Designing a minibinder against an AMP-binding enzyme from Actinomycetes

Target sequence: MDDRGYLHVVDRIKDVIVTGAENVFSSEVDGVLAAHPAVAGCAVIGLPDGQWGERVHAVVVLAQGAGVTADELRGFCRDRLAGYKVPRTVEFADALPVSAAGKVLKRQLRDERR

Starting binder: SEKERLEIILVEILNENAKLRSIKDYLEEEYKKEGGKSKILKSQIKSVQEIMISLNKAFRYFYKLYEQQ

Predicted complex (target, then binder):
Amino acid sequence: MDDRGYLHVVDRIKDVIVTGAENVFSSEVDGVLAAHPAVAGCAVIGLPDGQWGERVHAVVVLAQGAGVTADELRGFCRDRLAGYKVPRTVEFADALPVSAAGKVLKRQLRDERR
Amino acid sequence: SEKERLEIILVEILNENAKLRSIKDYLEEEYKKEGGKSKILKSQIKSVQEIMISLNKAFRYFYKLYEQQ
């Protein structure tokens, strides 16, 4: 594996959600959710789960005035992703923690929910 | 370094899981082509899935060590 391929894969190690037999890269699910017009921001994380080891969990900030439900967002994902990648749980939040550079702080989101 | 060894191990586990997923996807497609009736294909799919679960347990173990680096 060349240096660029190696570095890319190492960054993905931190991005993977290990759920049952499956590996879900949270950034792929982020991208799908971000395409929904009701979503102002989102962060997909893995949370501990007694059945799956980890479950795919989405934290979503809705656009002002939007009324989409968790089930509607899960359906949107189901139309665009393999079933095992669809968030098992969806949480609505007022804001996401971000770094000074504007990157969502997923470790903080995970730590707050353990 | 220990960190670098753990990164190699974790990457290889992800690579092996991806290969097994490709095999599972192939078997699932064959299973559908046969109308979802083959006990042999169903058993083969289950066996591949069990190996993938075991790889994921190993991934979690080594990732915990990696986080401590």

All structures and binding effects described here are computed, not measured.

1. The first candidate carries R60H, on the binder's second helix, where Arg60 rests against target Val18. Computed binding drops sharply, and the model cannot place the binder reliably. Histidine may lack the reach and flexibility this site needs. The starting design remains the incumbent, the best design so far.

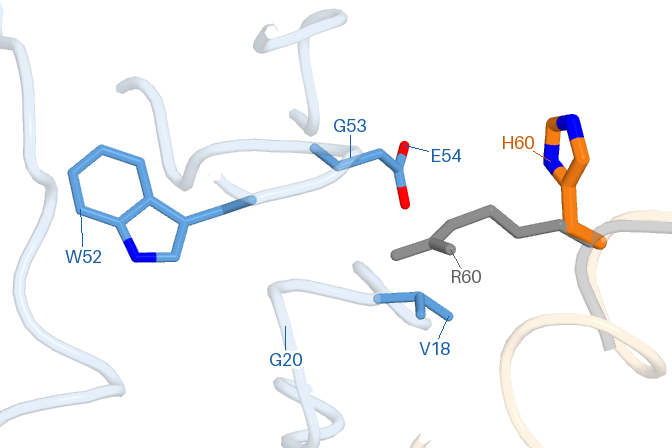
R60H near target Val18, Gly20 and Trp52, with the old side chain gray, the new one orange and target residues blue. These views use one predicted model apiece and draw its polar contacts as dashes; the description keeps to bonds found in a majority of the models.

2. E4D+L10I alters the first helix, where Glu4 grazes target Tyr6 and Leu10 lies against target Ile13. The pair is predicted to destabilize the complex greatly. Asp4 makes no lasting contact, Ile10 still meets target Ile13, and binder Asn56 loses its hydrogen bond to target Gly20. Both new residues favor helices less, which may contribute.

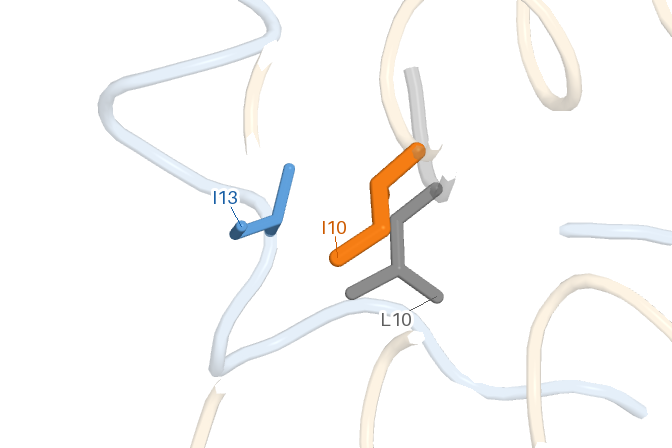
L10I beside target Ile13.

3. In N56Q+R60Y, Arg60 changes along with Asn56, which touches target Val18 and hydrogen-bonds to target Asn23 and the backbone of Gly20, Ala21 and Glu22. This candidate is predicted to bind far more weakly. Gln56 bonds only to target Asn23, Tyr60 covers target Val18 and Ala21, and the binder shifts, breaking its Arg21 salt bridge to target Glu22. Glutamine's extra carbon may put its amide out of register with the loop.

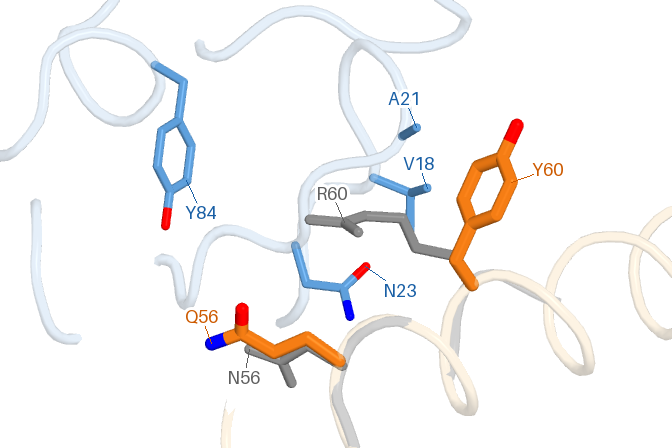
N56Q+R60Y near target Val18, Ala21 and Asn23, with the old binder overlaid on the new pose.

4. N15K+N56Y replaces Asn15, which has no persistent target contact, and the hydrogen-bonding Asn56. Computed binding falls steeply. No dependable pose emerges, plausibly because a bulky ring cannot reproduce the small amide's bonds, although the lysine's effect is not isolated.

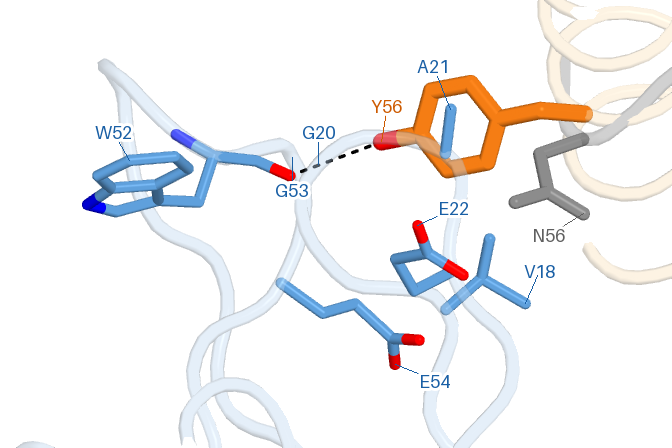
N56Y near target Val18, Gly20, Ala21 and Glu22.

5. L10F+F59M changes two hydrophobic residues: Leu10, against target Ile13, and Phe59, against target Val16 and Val18. Predicted binding is essentially unchanged, so the incumbent stays. Phe10 spreads over target Val9, Val10 and Ile13, while Met59 meets Ile13 and Val16. This patch seems to accept different nonpolar shapes, though a gain could be masking a loss.

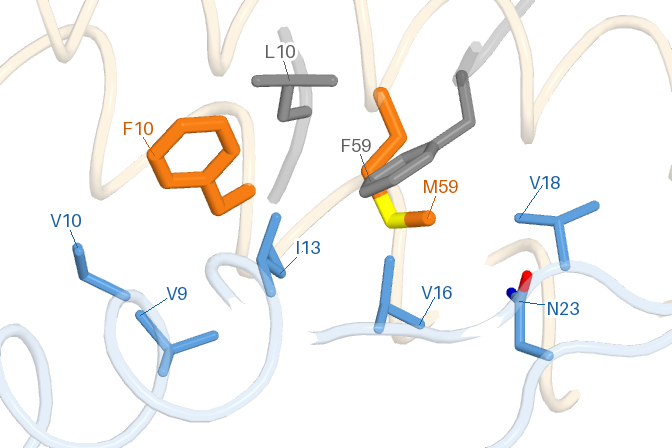
L10F+F59M among target Val9, Val10, Ile13, Val16 and Val18.

6. Y63F removes the hydroxyl from Tyr63, a second-helix residue leaning on target Ile13. Computed binding holds about level, and the substitution is not kept. Phe63 touches target Ile13 and Lys14, suggesting that the ring suffices here.

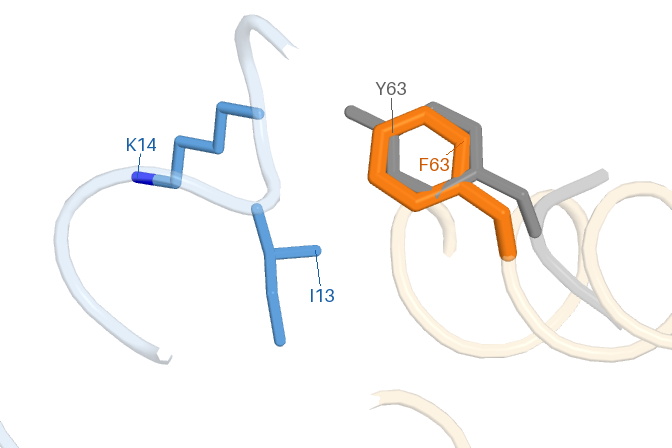
Y63F beside target Ile13 and Lys14.

7. M52G+Y63A trims Met52, which contacts target Ala21, and Tyr63, which contacts target Ile13. Together they are predicted to weaken binding severely. Gly52 scarcely reaches the target and Ala63 makes no stable contact. Lost nonpolar surface is a likely cause, and glycine may also loosen the helix.

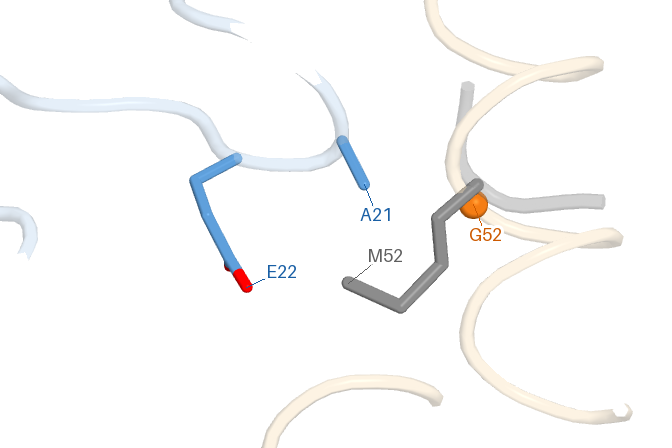
M52G near target Ala21 and Glu22.

8. V11I enlarges Val11, a first-helix neighbor of target Val9. The predicted complex is about as stable as before. Ile11 also reaches target Ile13, but the added contact brings no evident benefit, and the incumbent stands.

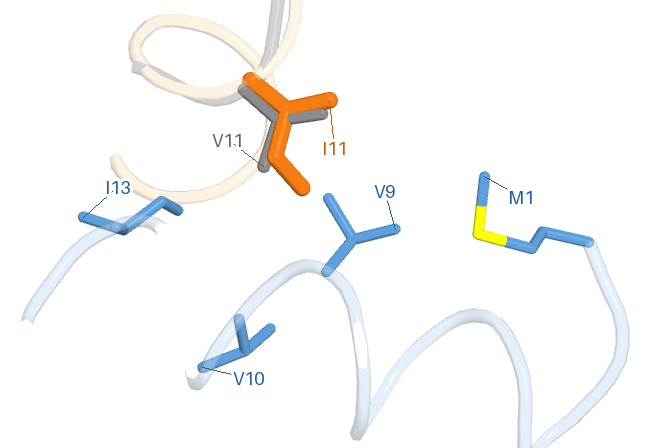
V11I near target Val9, Val10 and Ile13.

9. I53M acts on the second helix, where Ile53 sits against target Ala21. This candidate is predicted to bind more tightly and becomes the incumbent. Met53 covers both target Gly20 and Ala21. A long, unbranched side chain probably molds better to these small loop residues, and methionine also suits a helix.

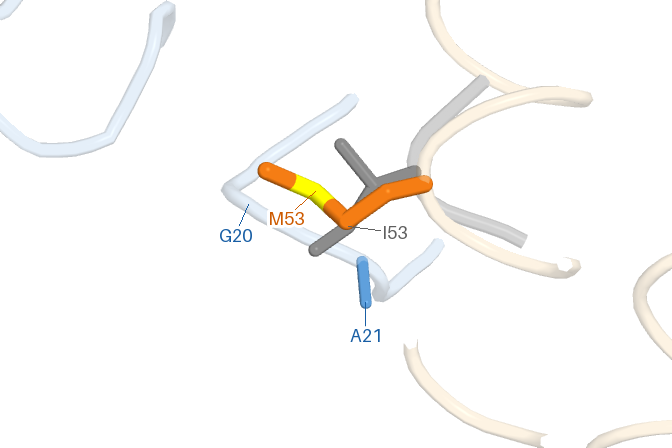
I53M beside target Gly20 and Ala21.

10. L10K puts a charge in place of Leu10, the partner of target Ile13. The substitution is predicted to destabilize the complex severely, and no reliable pose remains. Burying a charged amine against a nonpolar patch is presumably costly, whereas phenylalanine was tolerated in candidate 5.

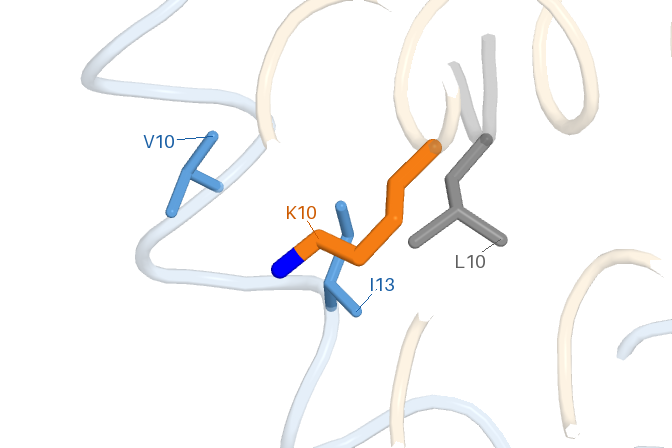
L10K near target Val10 and Ile13.

11. R21I+Q49M replaces Arg21, which forms a salt bridge with target Glu22 and lies along target Tyr84, and Gln49, which skims target Ala21. Computed binding goes far down. The binder's placement becomes uncertain. Losing the charge pair is the likelier cause, though the substitutions are not separated.

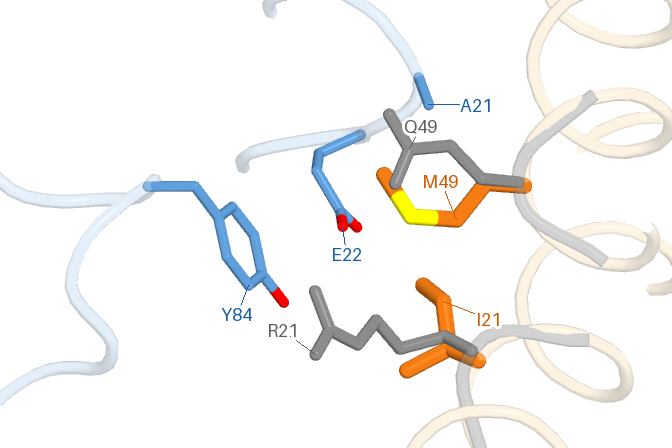
R21I+Q49M near target Ala21, Glu22 and Tyr84.

12. R60W revisits Arg60, which in the current incumbent hydrogen-bonds to the backbone of target Val18 and Trp52. Much weaker binding is predicted. Trp60 contacts target Val18 and Glu54 without those bonds, and binder Asn56 loses its bond to target Glu22. With histidine and tyrosine, this suggests that rings are poor stand-ins for a flexible hydrogen-bond donor.

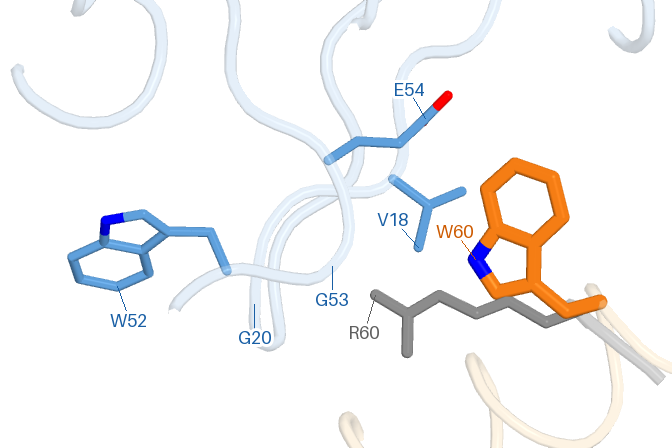
R60W among target Val18, Trp52 and Glu54.

13. L14I reshapes Leu14, on the first helix against target Val16 and Phe25. The change is predicted to weaken binding greatly. Ile14 keeps both partners and adds target Arg12 and Ile13, but binder Asn56 again loses its bond to target Glu22. Branching nearer the backbone may nudge the helices out of alignment; more contacts need not mean a better fit.

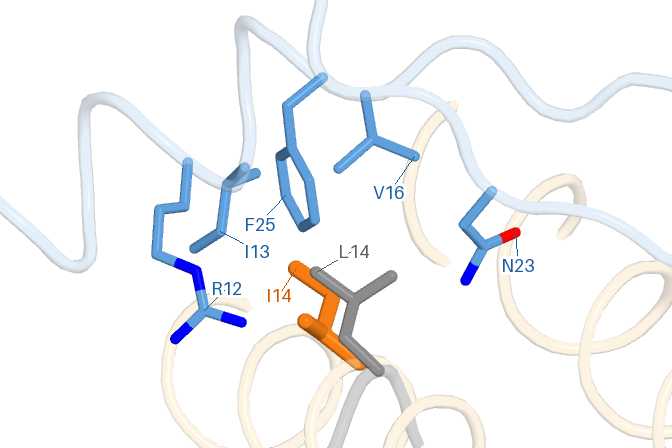
L14I among target Arg12, Ile13, Val16 and Phe25.

14. E7I+R21E changes Glu7, which hydrogen-bonds to target Tyr6 and touches Ile13, and reverses the charge of Arg21, the partner of target Glu22. Computed binding plunges. Ile7 lies against target Tyr6 and Val10, while Glu21 bonds to target Tyr84 but sits close to Glu22. Repulsion between the two acids may explain why binder Asn56 loses most of its hydrogen bonds.

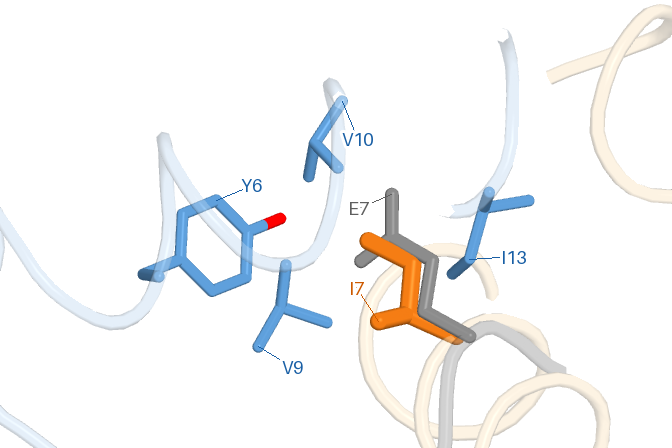
E7I near target Tyr6, Val9, Val10 and Ile13.

15. Q49R+M52R alters two second-helix residues that now only brush the target, Gln49 at Ala21 and Met52 at Ala21 and Glu22. The pair is predicted to stabilize the complex, and both enter the incumbent. Both arginines rest on target Ala21, and Arg52 adds a hydrogen bond to its backbone and a salt bridge to target Glu22. Binder Asn17 gains bonds to target Ala21 and Asn23, while binder Glu7 loses contacts. Positive charge probably suits this acidic spot, though neither substitution is tested alone.

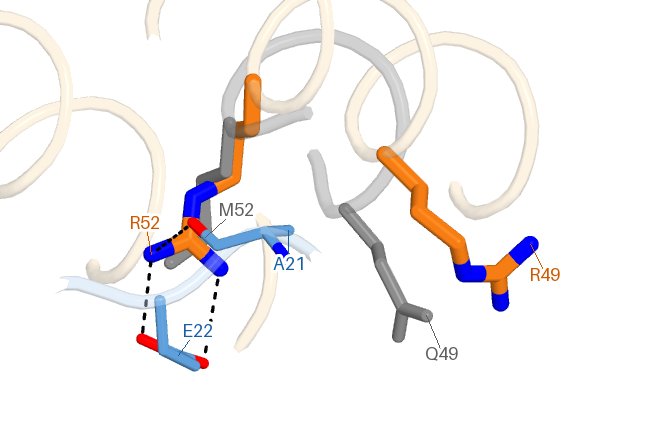
Q49R+M52R beside target Ala21 and Glu22.

16. N17V+R21Y replaces Asn17, now bonded to target Ala21 and Asn23, and Arg21, which engages target Glu22 and Tyr84. This candidate is predicted to bind much more weakly. Val17 hardly reaches the target, and Tyr21 hydrogen-bonds to target Glu22 and the Asn23 backbone. Those neutral bonds apparently cannot offset losing both the salt bridge and the amide.

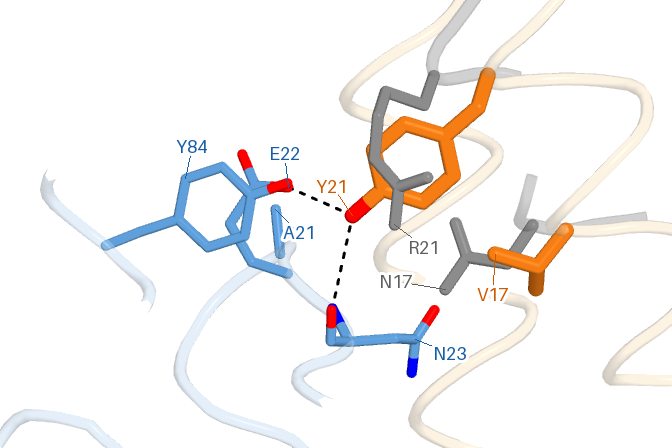
N17V+R21Y near target Ala21, Glu22, Asn23 and Tyr84.

17. N56R changes only Asn56, with its hydrogen bonds to target Gly20 through Asn23. It is predicted to destabilize the complex drastically, leaving no trustworthy pose. As with glutamine and tyrosine, the side chain is probably too large for a site that fits asparagine.

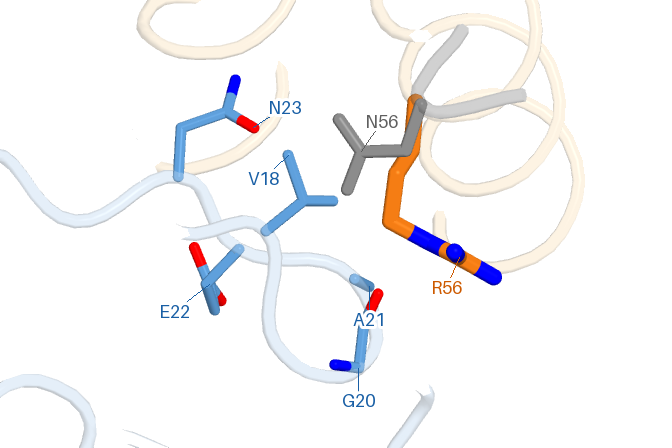
N56R among target Val18, Gly20, Ala21, Glu22 and Asn23.

18. L14Y+Y63W enlarges Leu14, nestled against target Val16, Asn23 and Phe25, and Tyr63, which touches target Ile13 and Lys14 and bonds to the latter's backbone. Computed binding declines sharply. The model finds no convincing arrangement. Crowding is plausible, especially at position 14, where even isoleucine fared badly.

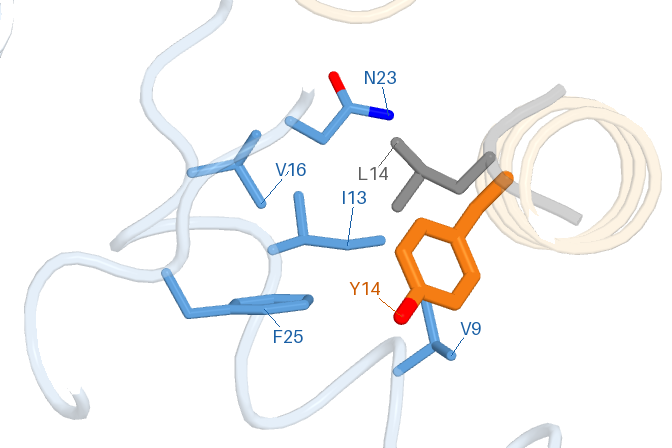
L14Y near target Ile13, Val16, Asn23 and Phe25.

19. E4M+Y63F replaces Glu4, which has no lasting target contact, and Tyr63, beside target Ile13 and Lys14. The combination is predicted to strengthen binding and becomes the incumbent. Met4 also makes no stable contact, and Phe63 retains only target Lys14, so the contacts do not explain the gain. Y63F alone was neutral in an earlier background, and neither substitution can be credited here.

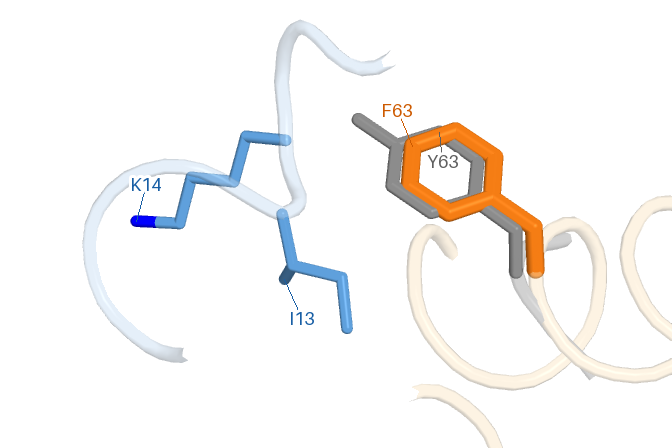
Y63F beside target Ile13 and Lys14.

The best design carries E4M+Q49R+M52R+I53M+Y63F. It is predicted to bind far more tightly than the start, with a confidently modelled interface.

Final binder: SEKMRLEIILVEILNENAKLRSIKDYLEEEYKKEGGKSKILKSQIKSVREIRMSLNKAFRYFFKLYEQQ

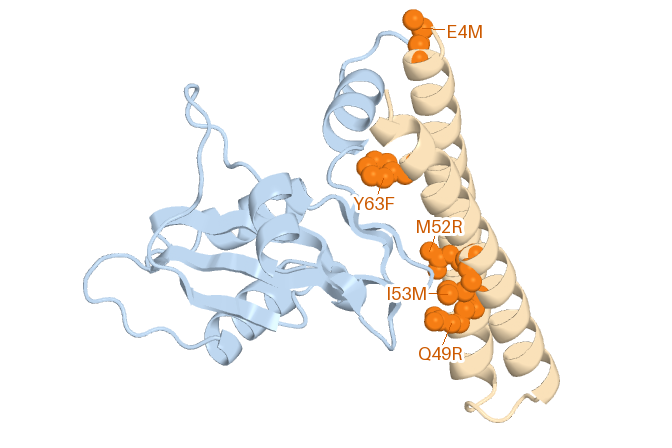
The final complex, with the target pale blue, the binder pale orange and the side chains that differ from the start as orange spheres.

The predictions favor a binder that grips the target's Gly20 to Asn23 segment with well-fitted polar groups. On the binder, this means asparagine at 56, supported by Asn17, and arginines at 21 and 52 pairing with target Glu22. Binder Met53 and Arg49 cover the loop, while Arg60 bonds to the backbone of target Val18.

The neighboring target patch of Val9, Ile13, Val16, Val18 and Phe25 calls for nonpolar side chains at binder positions 10, 11, 14 and 59, with leucine preferred at 14 and some latitude at the others. Phenylalanine or tyrosine suits position 63, near target Lys14. The predictions argue against enlarging position 56, placing rings at 60, removing the positive charge at 21, putting lysine at 10, or stripping 52 and 63 together.